# Mutating a nanobody against the putative metal-dependent hydrolase BPUM_0784

Target, BPUM_0784 (possibly one domain of it): MTSLQYPIGLYGPVENKTKEQLEAWIDQLAEIPQQYEAVTNQLTDAQLDTPYRTGGWTVRQLIHHVADSHLNAYLRFKLALTEETPHIRPYDQAGFAELPDSKAPISLSLPFISSLHRRWVTLLRGMTAEDFTASYYHPADQQTVSLYDATGMYVWHSTHHLAHITELIKRNQWN

Starting nanobody: EVQLVESGGGLVQAGGSLRLSCVASGITIEDDYMAWYRQPPGNERDWVATIGGDETKYADSVKGRFTVSRDNAKNTLYLQMNSLEPEDTATYYCWDFDTKIWGQGTLVTVSS

This is the structural model for those sequences.
């Protein structure tokens, strides 16, 4: 089997929403920045500028994408907690990945991701069970997303992109 | 440019079968995380199935009746739908989680 490994399983909405699952996800979000640092800290510029697959982003672009994606996610959580099912604004992630700051050293985004996740986890750990039933509407996907499901989705998103990097390193035997 | 094109929809009687196809271009889907969604008339998009590598996961409403698979040589994702019910009537979309690209969809109508 040459496929990617998904440590938390494949993404899909969860019908039986438990406090234990949510706490596990929050703990995972707290650990994700260190996992990205550990995987990327010894990569050369040539390795960082390697696409993780044909037609995909470079590792460099992917790291900066995680910063952009999780900044937007954090703001969507706050909007959902302060408004009634707000319609969030989609963003052009492919366009963002071509901007000049996506070509910068990954040291621009890694500390940002770390600080962002610390603040995000602080918010999540202060939320009540009722707070996690709040939601936002994603108009490009035509879906209403609860904060419970969004938490799991961004744990999956983080580990999915990390898996792209670790699989690329393994495939090329860079360590 | 990444594109996803669904096909294979149509009118089918309850109890029947259809196979949907999603042809990808601009990316190689071999190990890609992809999903099928469906949008019943007047409703939001509902998740149907996910595939990543050789692993699959299904919504409870379709488990045992639907099978997601892919043919890497054709860069194509499939959804085999058996024992169709009127509640399965929807526009079906494939989705690539990395690019966030939706196809244009293919309509499945299940008559009683």
């Amino acid at each position: 089997m040459t496929s990617l490994q998904y440590p938390i399983g494949l993404y899909g909405p969860v019908e039986n929403k438990t406090k234990e699952q949510l706490e596990a996800w929050i703990d995972q979000l707290a650990e994700i920045p260190q996992q990205y640092e550990a995987v990327t800290n010894q990569l050369t510029d040539a390795q960082l500028d390697t696409p993780y697959r044909t037609g995909g982003w470079t590792v460099r672009q992917l790291i900066h994408h995680v910063a952009d994606s999780h900044l937007n996610a954090y703001l969507r959580f706050k909007l959902a907690l302060t408004e009634e099912t707000p319609h969030i604004r989609p963003y052009d992630q492919a366009g963002f990945a071509e901007l000049p700051d996506s070509k910068a050293p990954i040291s621009l985004s890694l500390p940002f991701i770390s600080s962002l996740h610390r603040r995000w986890v602080t918010l999540l750990r202060g939320m009540t069970a009722e707070d996690f039933t709040a939601s936002y509407y994603h108009p490009a996907d035509q879906q209403t997303v609860s904060l419970y499901d969004a938490t799991g989705m961004y744990v999956w998103h983080s580990t999915h992109h990390l898996a792209h990097i670790t699989e690329l390193i393994k495939r090329n035997q860079w360590n | 440019e990444v594109q996803l094109v669904e096909s294979g929809g149509g009118l089918v009687q309850a109890g029947g079968s259809l196979r949907l196809s999603c042809v990808a271009s601009g990316i190689t889907i071999e190990d890609d995380y992809m999903a099928w969604y469906r949008q019943p008339p007047g409703n939001e998009r509902d998740w149907v199935a996910t595939i990543g590598g050789d692993e699959t996961k299904y919504a409870d409403s379709v488990k045992g009746r639907f099978t997601v698979s892919r043919d890497n040589a054709k860069n194509t994702l499939y959804l085999q739908m058996n024992s169709l019910e009127p509640e399965d009537t929807a526009t079906y979309y494939c989705w690539d989680f990395d690019t966030k690209i939706w196809g244009q969809g293919t309509l499945v109508t299940v008559s009683s």

Numbering runs sequentially along each chain, with no antibody scheme. All structures and binding effects here come from computation, not bench measurement.

The nanobody's CDR1 and CDR2 start out against the target's Leu10 and Tyr11, near Trp156 and His160. CDR3 reaches target Arg53 and Gln93, while the framework meets target residues 137 to 144. Each mutant is built on and compared with the template, meaning the best design so far.

## CDR2 and CDR3 around target Leu10 and Gln93

Probably, Thr50Met with Lys100Leu leaves the nanobody binding far less tightly. No reliable complex emerges. Thr50 packs on target Leu10 and hydrogen-bonds to the backbone of Tyr11, while Lys100 lies against target Gln93. Both replacements give up a polar group, and either could be responsible.

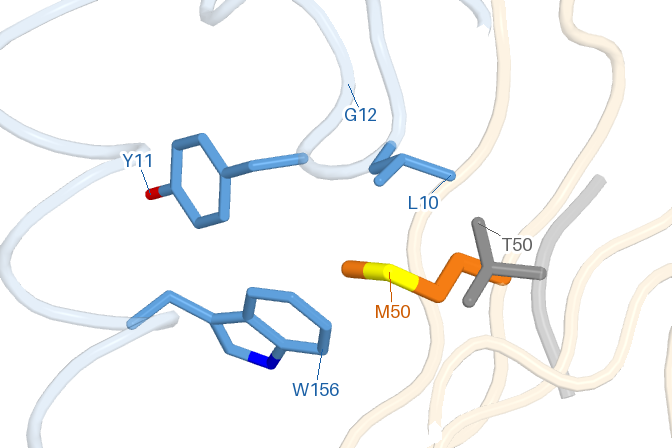
Thr50Met near target Leu10 and Tyr11, with the old side chain gray, the new one orange and target residues blue. These views use one predicted model apiece and draw its polar contacts as dashes; the text follows the consensus of the predictions, so the two can differ.

Gly52Asp vs. the template: predicted to be much weaker, with no dependable binding geometry. Gly52 only grazes target Tyr6 and Leu10. My inference is that a side chain either crowds this greasy spot or disturbs a loop shape that needs glycine.

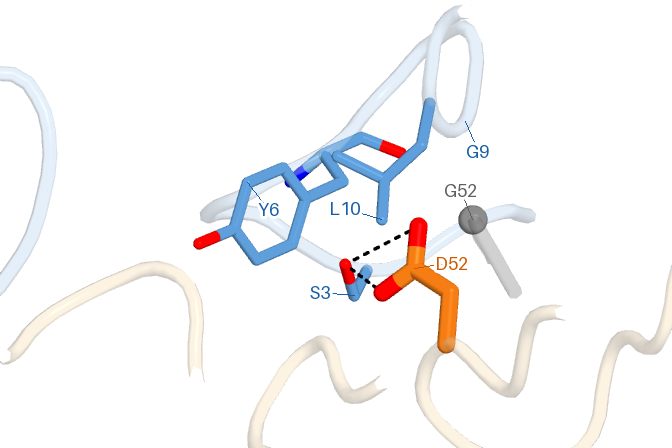
Gly52Asp beside target Tyr6 and Leu10.

Basically, Glu30Ser with Phe97Leu pushes predicted binding sharply downward, and the complex cannot be placed with confidence. Glu30 has no lasting contact, whereas Phe97 packs on target Tyr11 and Trp156. The lost ring is the natural suspect, though this pair cannot establish that.

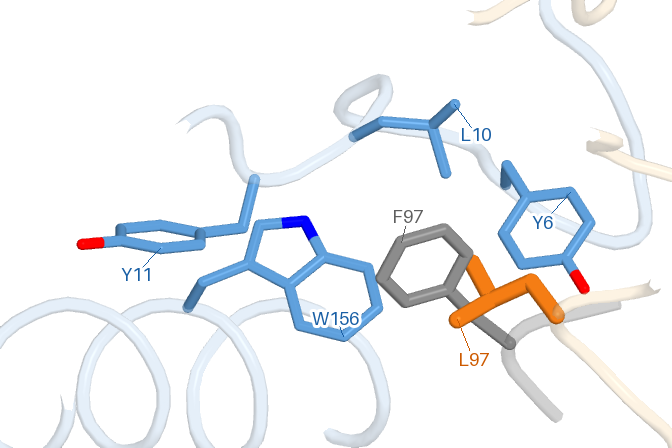
Phe97Leu near target Tyr11 and Trp156.

Provided Thr99Val is the only change, the nanobody's grip is expected to stay about the same. Threonine and valine have similar shapes and both just brush target Arg53 and Gln93, so the hydroxyl seems dispensable. The nanobody's Tyr33 picks up packing on target Ile8, but the template stays.

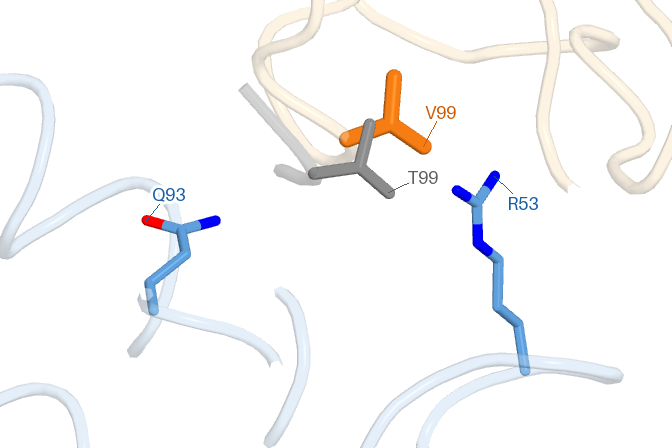
Thr99Val beside target Arg53 and Gln93.

## The CDRs facing target Trp156, His160 and Arg53

Thr28Tyr with Tyr33Ile probably leaves the nanobody binding less tightly. Tyr33 packs on target Leu10, Tyr11, Trp156 and His160 and hydrogen-bonds to the Tyr11 backbone, while isoleucine reaches only Tyr6 and His160. New backbone hydrogen bonds, from nanobody Tyr28 to target Arg53 and nanobody Gly53 to target Tyr6, apparently don't compensate.

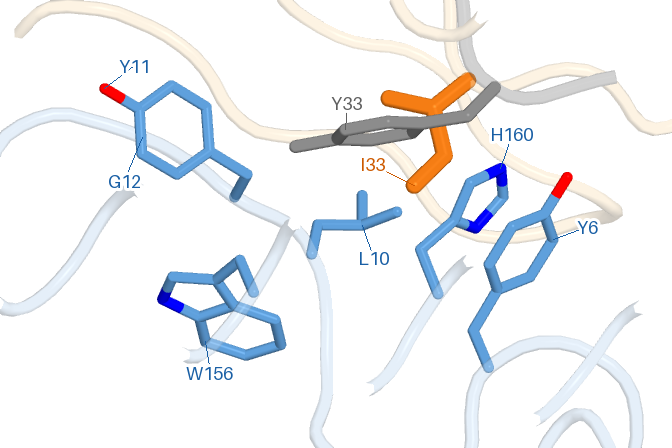
Tyr33Ile among target Tyr6, Leu10, Tyr11, Trp156 and His160.

Gly52Phe with Thr56Val vs. the template: far weaker in the prediction. Phenylalanine adds packing on target Leu10, Trp156 and His160, and position 56 still only skims Leu10. These contacts don't explain the drop, although it fits a need for glycine at 52.

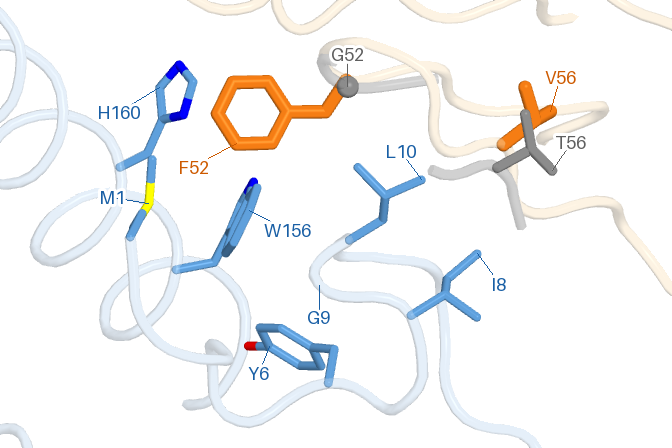
Gly52Phe and Thr56Val near target Leu10, Trp156 and His160.

Basically, Asp96Gln with Asp98Ser sends computed binding steeply downward, leaving no trustworthy complex. Both aspartates form salt bridges with target Arg53, and Asp98 also hydrogen-bonds to target Tyr52, His160 and His164. Removing both charges plausibly dismantles this polar network.

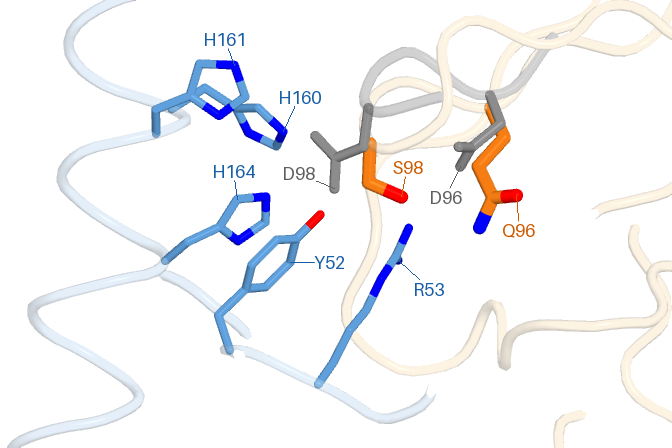
Asp96Gln and Asp98Ser overlaid near target Tyr52, Arg53, His160 and His164.

## CDR3 at target Asp141, and the CDR1 loop

With Ile51Tyr and Lys100Arg present, the nanobody's hold is predicted to tighten. Arginine keeps lysine's packing on target Gln93 and adds a hydrogen bond to His138 and a salt bridge with Asp141, which suits its long reach and broad charged tip. Position 51 hardly meets target Leu10 either way, so arginine is the likelier contributor, though it isn't tested alone. Despite some lost packing elsewhere, this becomes the template.

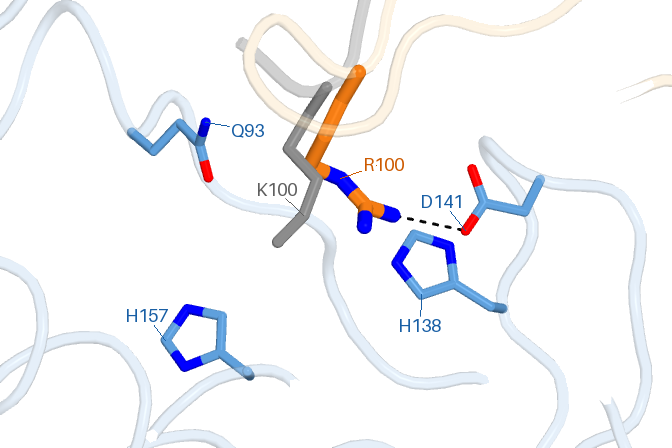
Lys100Arg near target Gln93, His138 and Asp141.

Probably, Glu30Ser alone leaves the nanobody binding about as tightly, and it isn't kept. Neither side chain makes steady contact with the target. That strengthens the suspicion against Phe97Leu in the earlier pair, although the template has since changed.

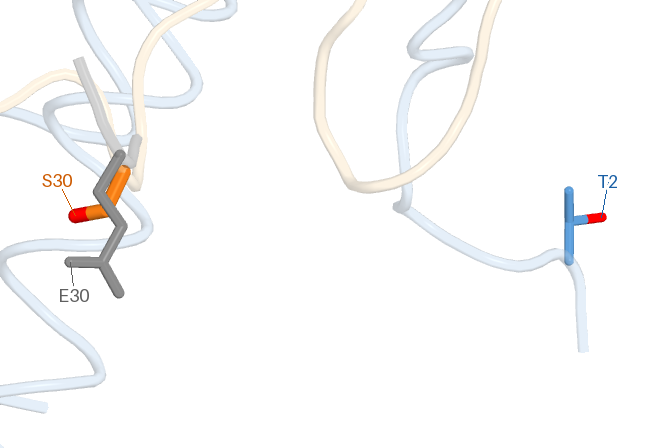
Glu30Ser with target Thr2.

Tyr33Gly vs. the template: predicted to be stronger. The tyrosine here packs on target Tyr6, Leu10, Trp156 and His160, while glycine just grazes the first two, and the nanobody shifts on the target. Its Tyr37, Lys57 and Ser61 gain hydrogen bonds to target Gln143, the Leu10 backbone and Glu15, respectively. Its Asp32 loses a salt bridge with target Arg53, and its Gln39 a hydrogen bond to target Gln142.

I infer that removing the side chain permits a better overall fit, which swapping in isoleucine did not achieve. This mutant is the new template.

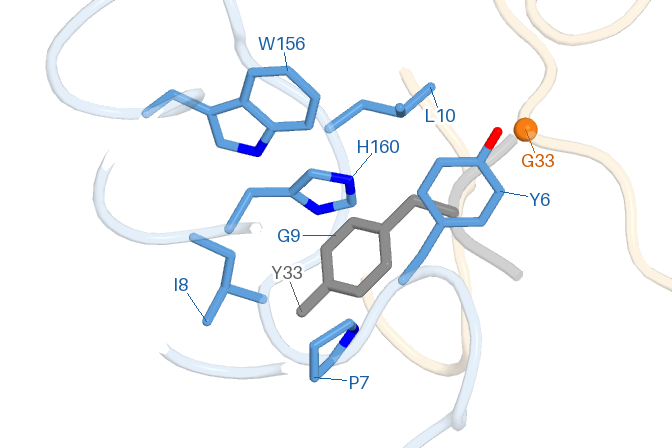
Tyr33Gly near target Tyr6, Leu10, Trp156 and His160.

## Along the target's N-terminal loop

Basically, Lys57Arg with Asp98Glu drives predicted binding far downward. Lys57 packs on target Leu10 and hydrogen-bonds to its backbone, whereas arginine only brushes Ile8 and Leu10. Asp98 now hydrogen-bonds to target Gln5 and Tyr6, and the longer glutamate keeps those bonds but loses packing on Tyr6. Both mutations preserve charge, so shape seems to matter at one or both positions.

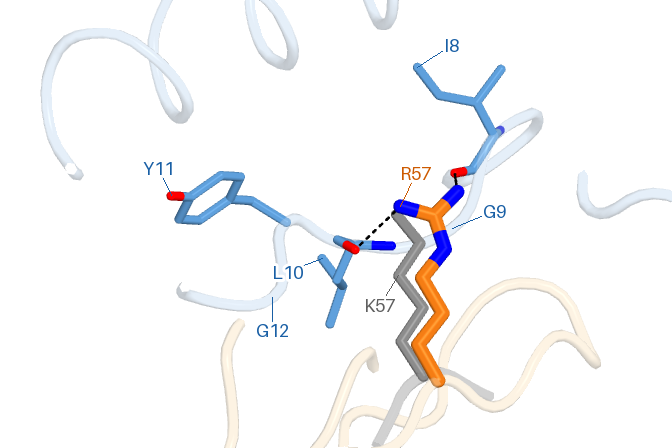
Lys57Arg beside target Ile8 and Leu10.

Provided Gly33Asn and Arg100Lys are both present, the modelled hold loosens greatly. Asn33 packs on target Trp156, and Lys100 sits against target Gln93, giving up arginine's contacts with Ala140 and Asp141. The nanobody shifts, regaining its old links to target Arg53 and Gln142 and losing those to Gln143 and Glu15. Either mutation could be driving this retreat toward the earlier arrangement.

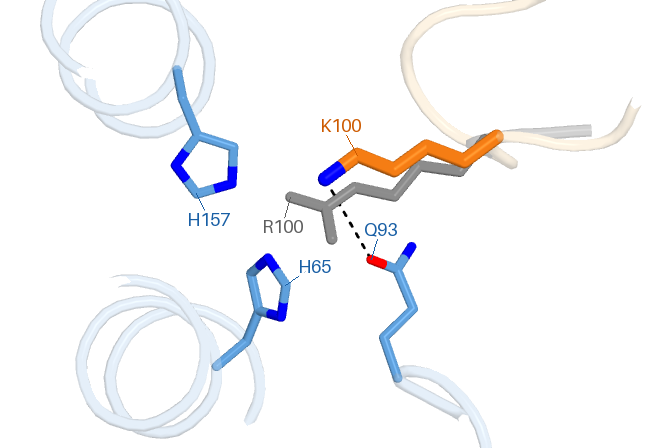
Arg100Lys overlaid near target His65, Gln93 and His157.

Asp32Asn probably leaves the nanobody binding about as tightly, so the template is unchanged. Both side chains merely skim target Tyr6. With the salt bridge to target Arg53 already gone, the charge seems to have little left to do.

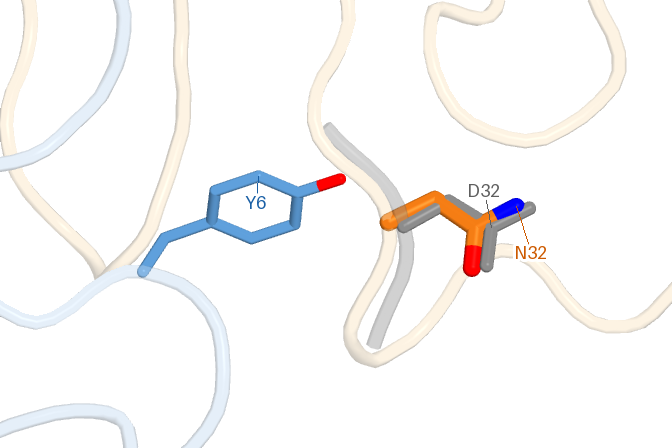
Asp32Asn beside target Tyr6.

Met34Pro with Gly52Ala vs. the template: computed to be much weaker. The nanobody docks differently, with Ala52 packing on target Leu10 and Pro34 losing methionine's faint touch there. Proline removes a backbone NH and could distort the fold, so alanine can't take the blame alone. Still, this is another poor result with a side chain at 52.

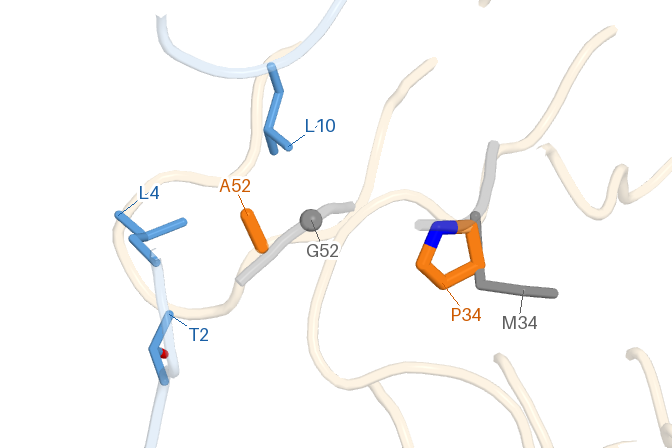
Gly52Ala and Met34Pro overlaid near target Thr2, Leu4 and Leu10.

Basically, Gly53Ser with Asp98Glu pushes expected binding a long way downward, and no convincing complex forms. The nanobody's Gly53 lies lightly against target Ser3 and Tyr6, where serine might crowd the loop. Asp98Glu now features in two poor mutants, suggesting that target Gln5 and Tyr6 prefer the shorter acid, but it is never isolated.

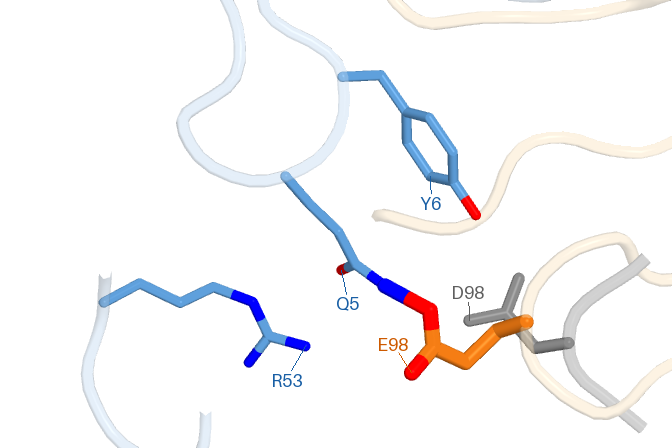
Asp98Glu near target Gln5, Tyr6 and Arg53.

## CDR2 at target residues 7 to 10, and CDR3 at Asp141

With Lys57Asn and Arg100Glu present, the predicted hold loosens considerably. The shorter asparagine loses lysine's grip on target Leu10. Glutamate replaces the salt bridge to target Asp141 with glancing contacts at Gln93 and His157, as might be expected of an acid avoiding another acid. The nanobody again slides toward its earlier arrangement, and the two effects can't be separated.

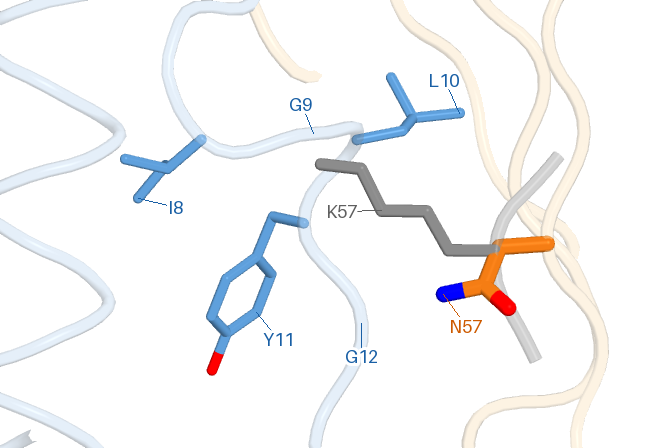
Lys57Asn near target Ile8, Gly9 and Leu10.

Probably, Thr50Val with Glu55Gln leaves the nanobody binding more tightly. In this template Thr50 only packs on target Leu10, a job that suits nonpolar, similarly sized valine. Glu55 packs on target Gly9 and hydrogen-bonds to its backbone. Glutamine bonds to the Pro7 backbone instead, plausibly because its amide can donate to a carbonyl, and packs on both Ile8 and Gly9. The nanobody's Ser61 loses its bonds to target Glu15. Both mutations are kept, with neither individually credited.

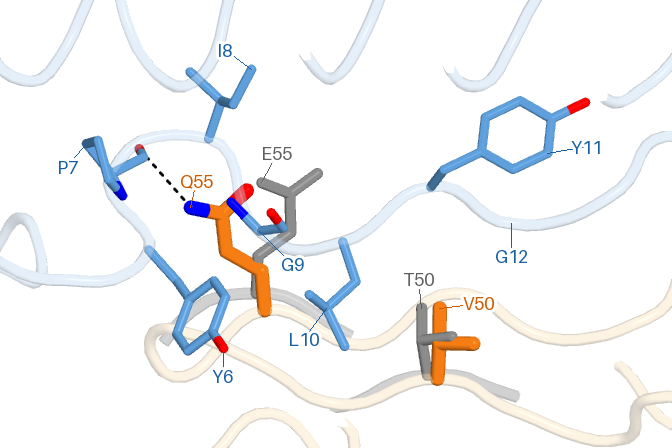
Thr50Val and Glu55Gln along target Pro7, Ile8, Gly9 and Leu10.

## The complete interface

That mutant is the best overall, carrying Tyr33Gly, Thr50Val, Ile51Tyr, Glu55Gln and Lys100Arg. It is predicted to bind far better than the starting nanobody, with a confidently modelled interface.

Final nanobody: EVQLVESGGGLVQAGGSLRLSCVASGITIEDDGMAWYRQPPGNERDWVAVYGGDQTKYADSVKGRFTVSRDNAKNTLYLQMNSLEPEDTATYYCWDFDTRIWGQGTLVTVSS

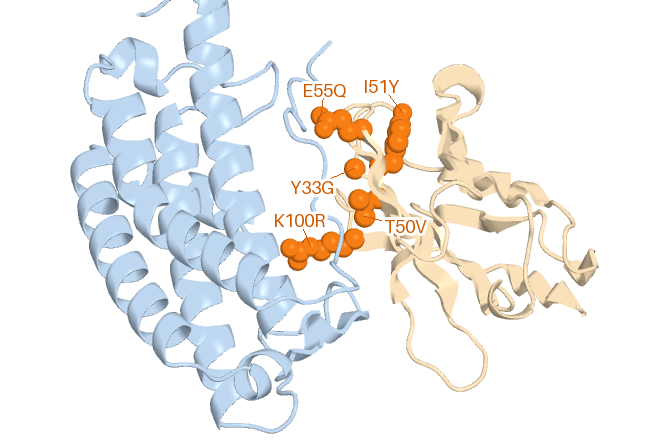
The final complex, with the target pale blue, the nanobody pale orange and side chains that differ from the start as orange spheres.

The predictions favor a binder that grips both the target's N-terminal loop and the stretch around Asp141. On the loop, they favor hydrophobic Val50 and Phe97 against target Leu10, hydrogen-bond donors Gln55 and Lys57 against the backbone of target Pro7 and Leu10, and a short acid, Asp98, at target Gln5 and Tyr6. Framework Trp47, never varied, covers target Gly12 and Pro13.

At the other patch, they favor Arg100 paired with target Asp141. The nanobody's aromatic Tyr37, Trp95 and Trp102, also never varied, pack along target Asp141 to Gln143.

Glycine is favored at nanobody positions 33 and 52, while 30, 32 and 99 tolerate the modest changes tried. Avoid adding bulk at 33 or 52 just to gain contacts. On the weaker evidence of paired mutations, also avoid methionine at 50, proline at 34, serine at 53, and replacing Lys57, Phe97, Asp98 or Arg100, even with close chemical relatives.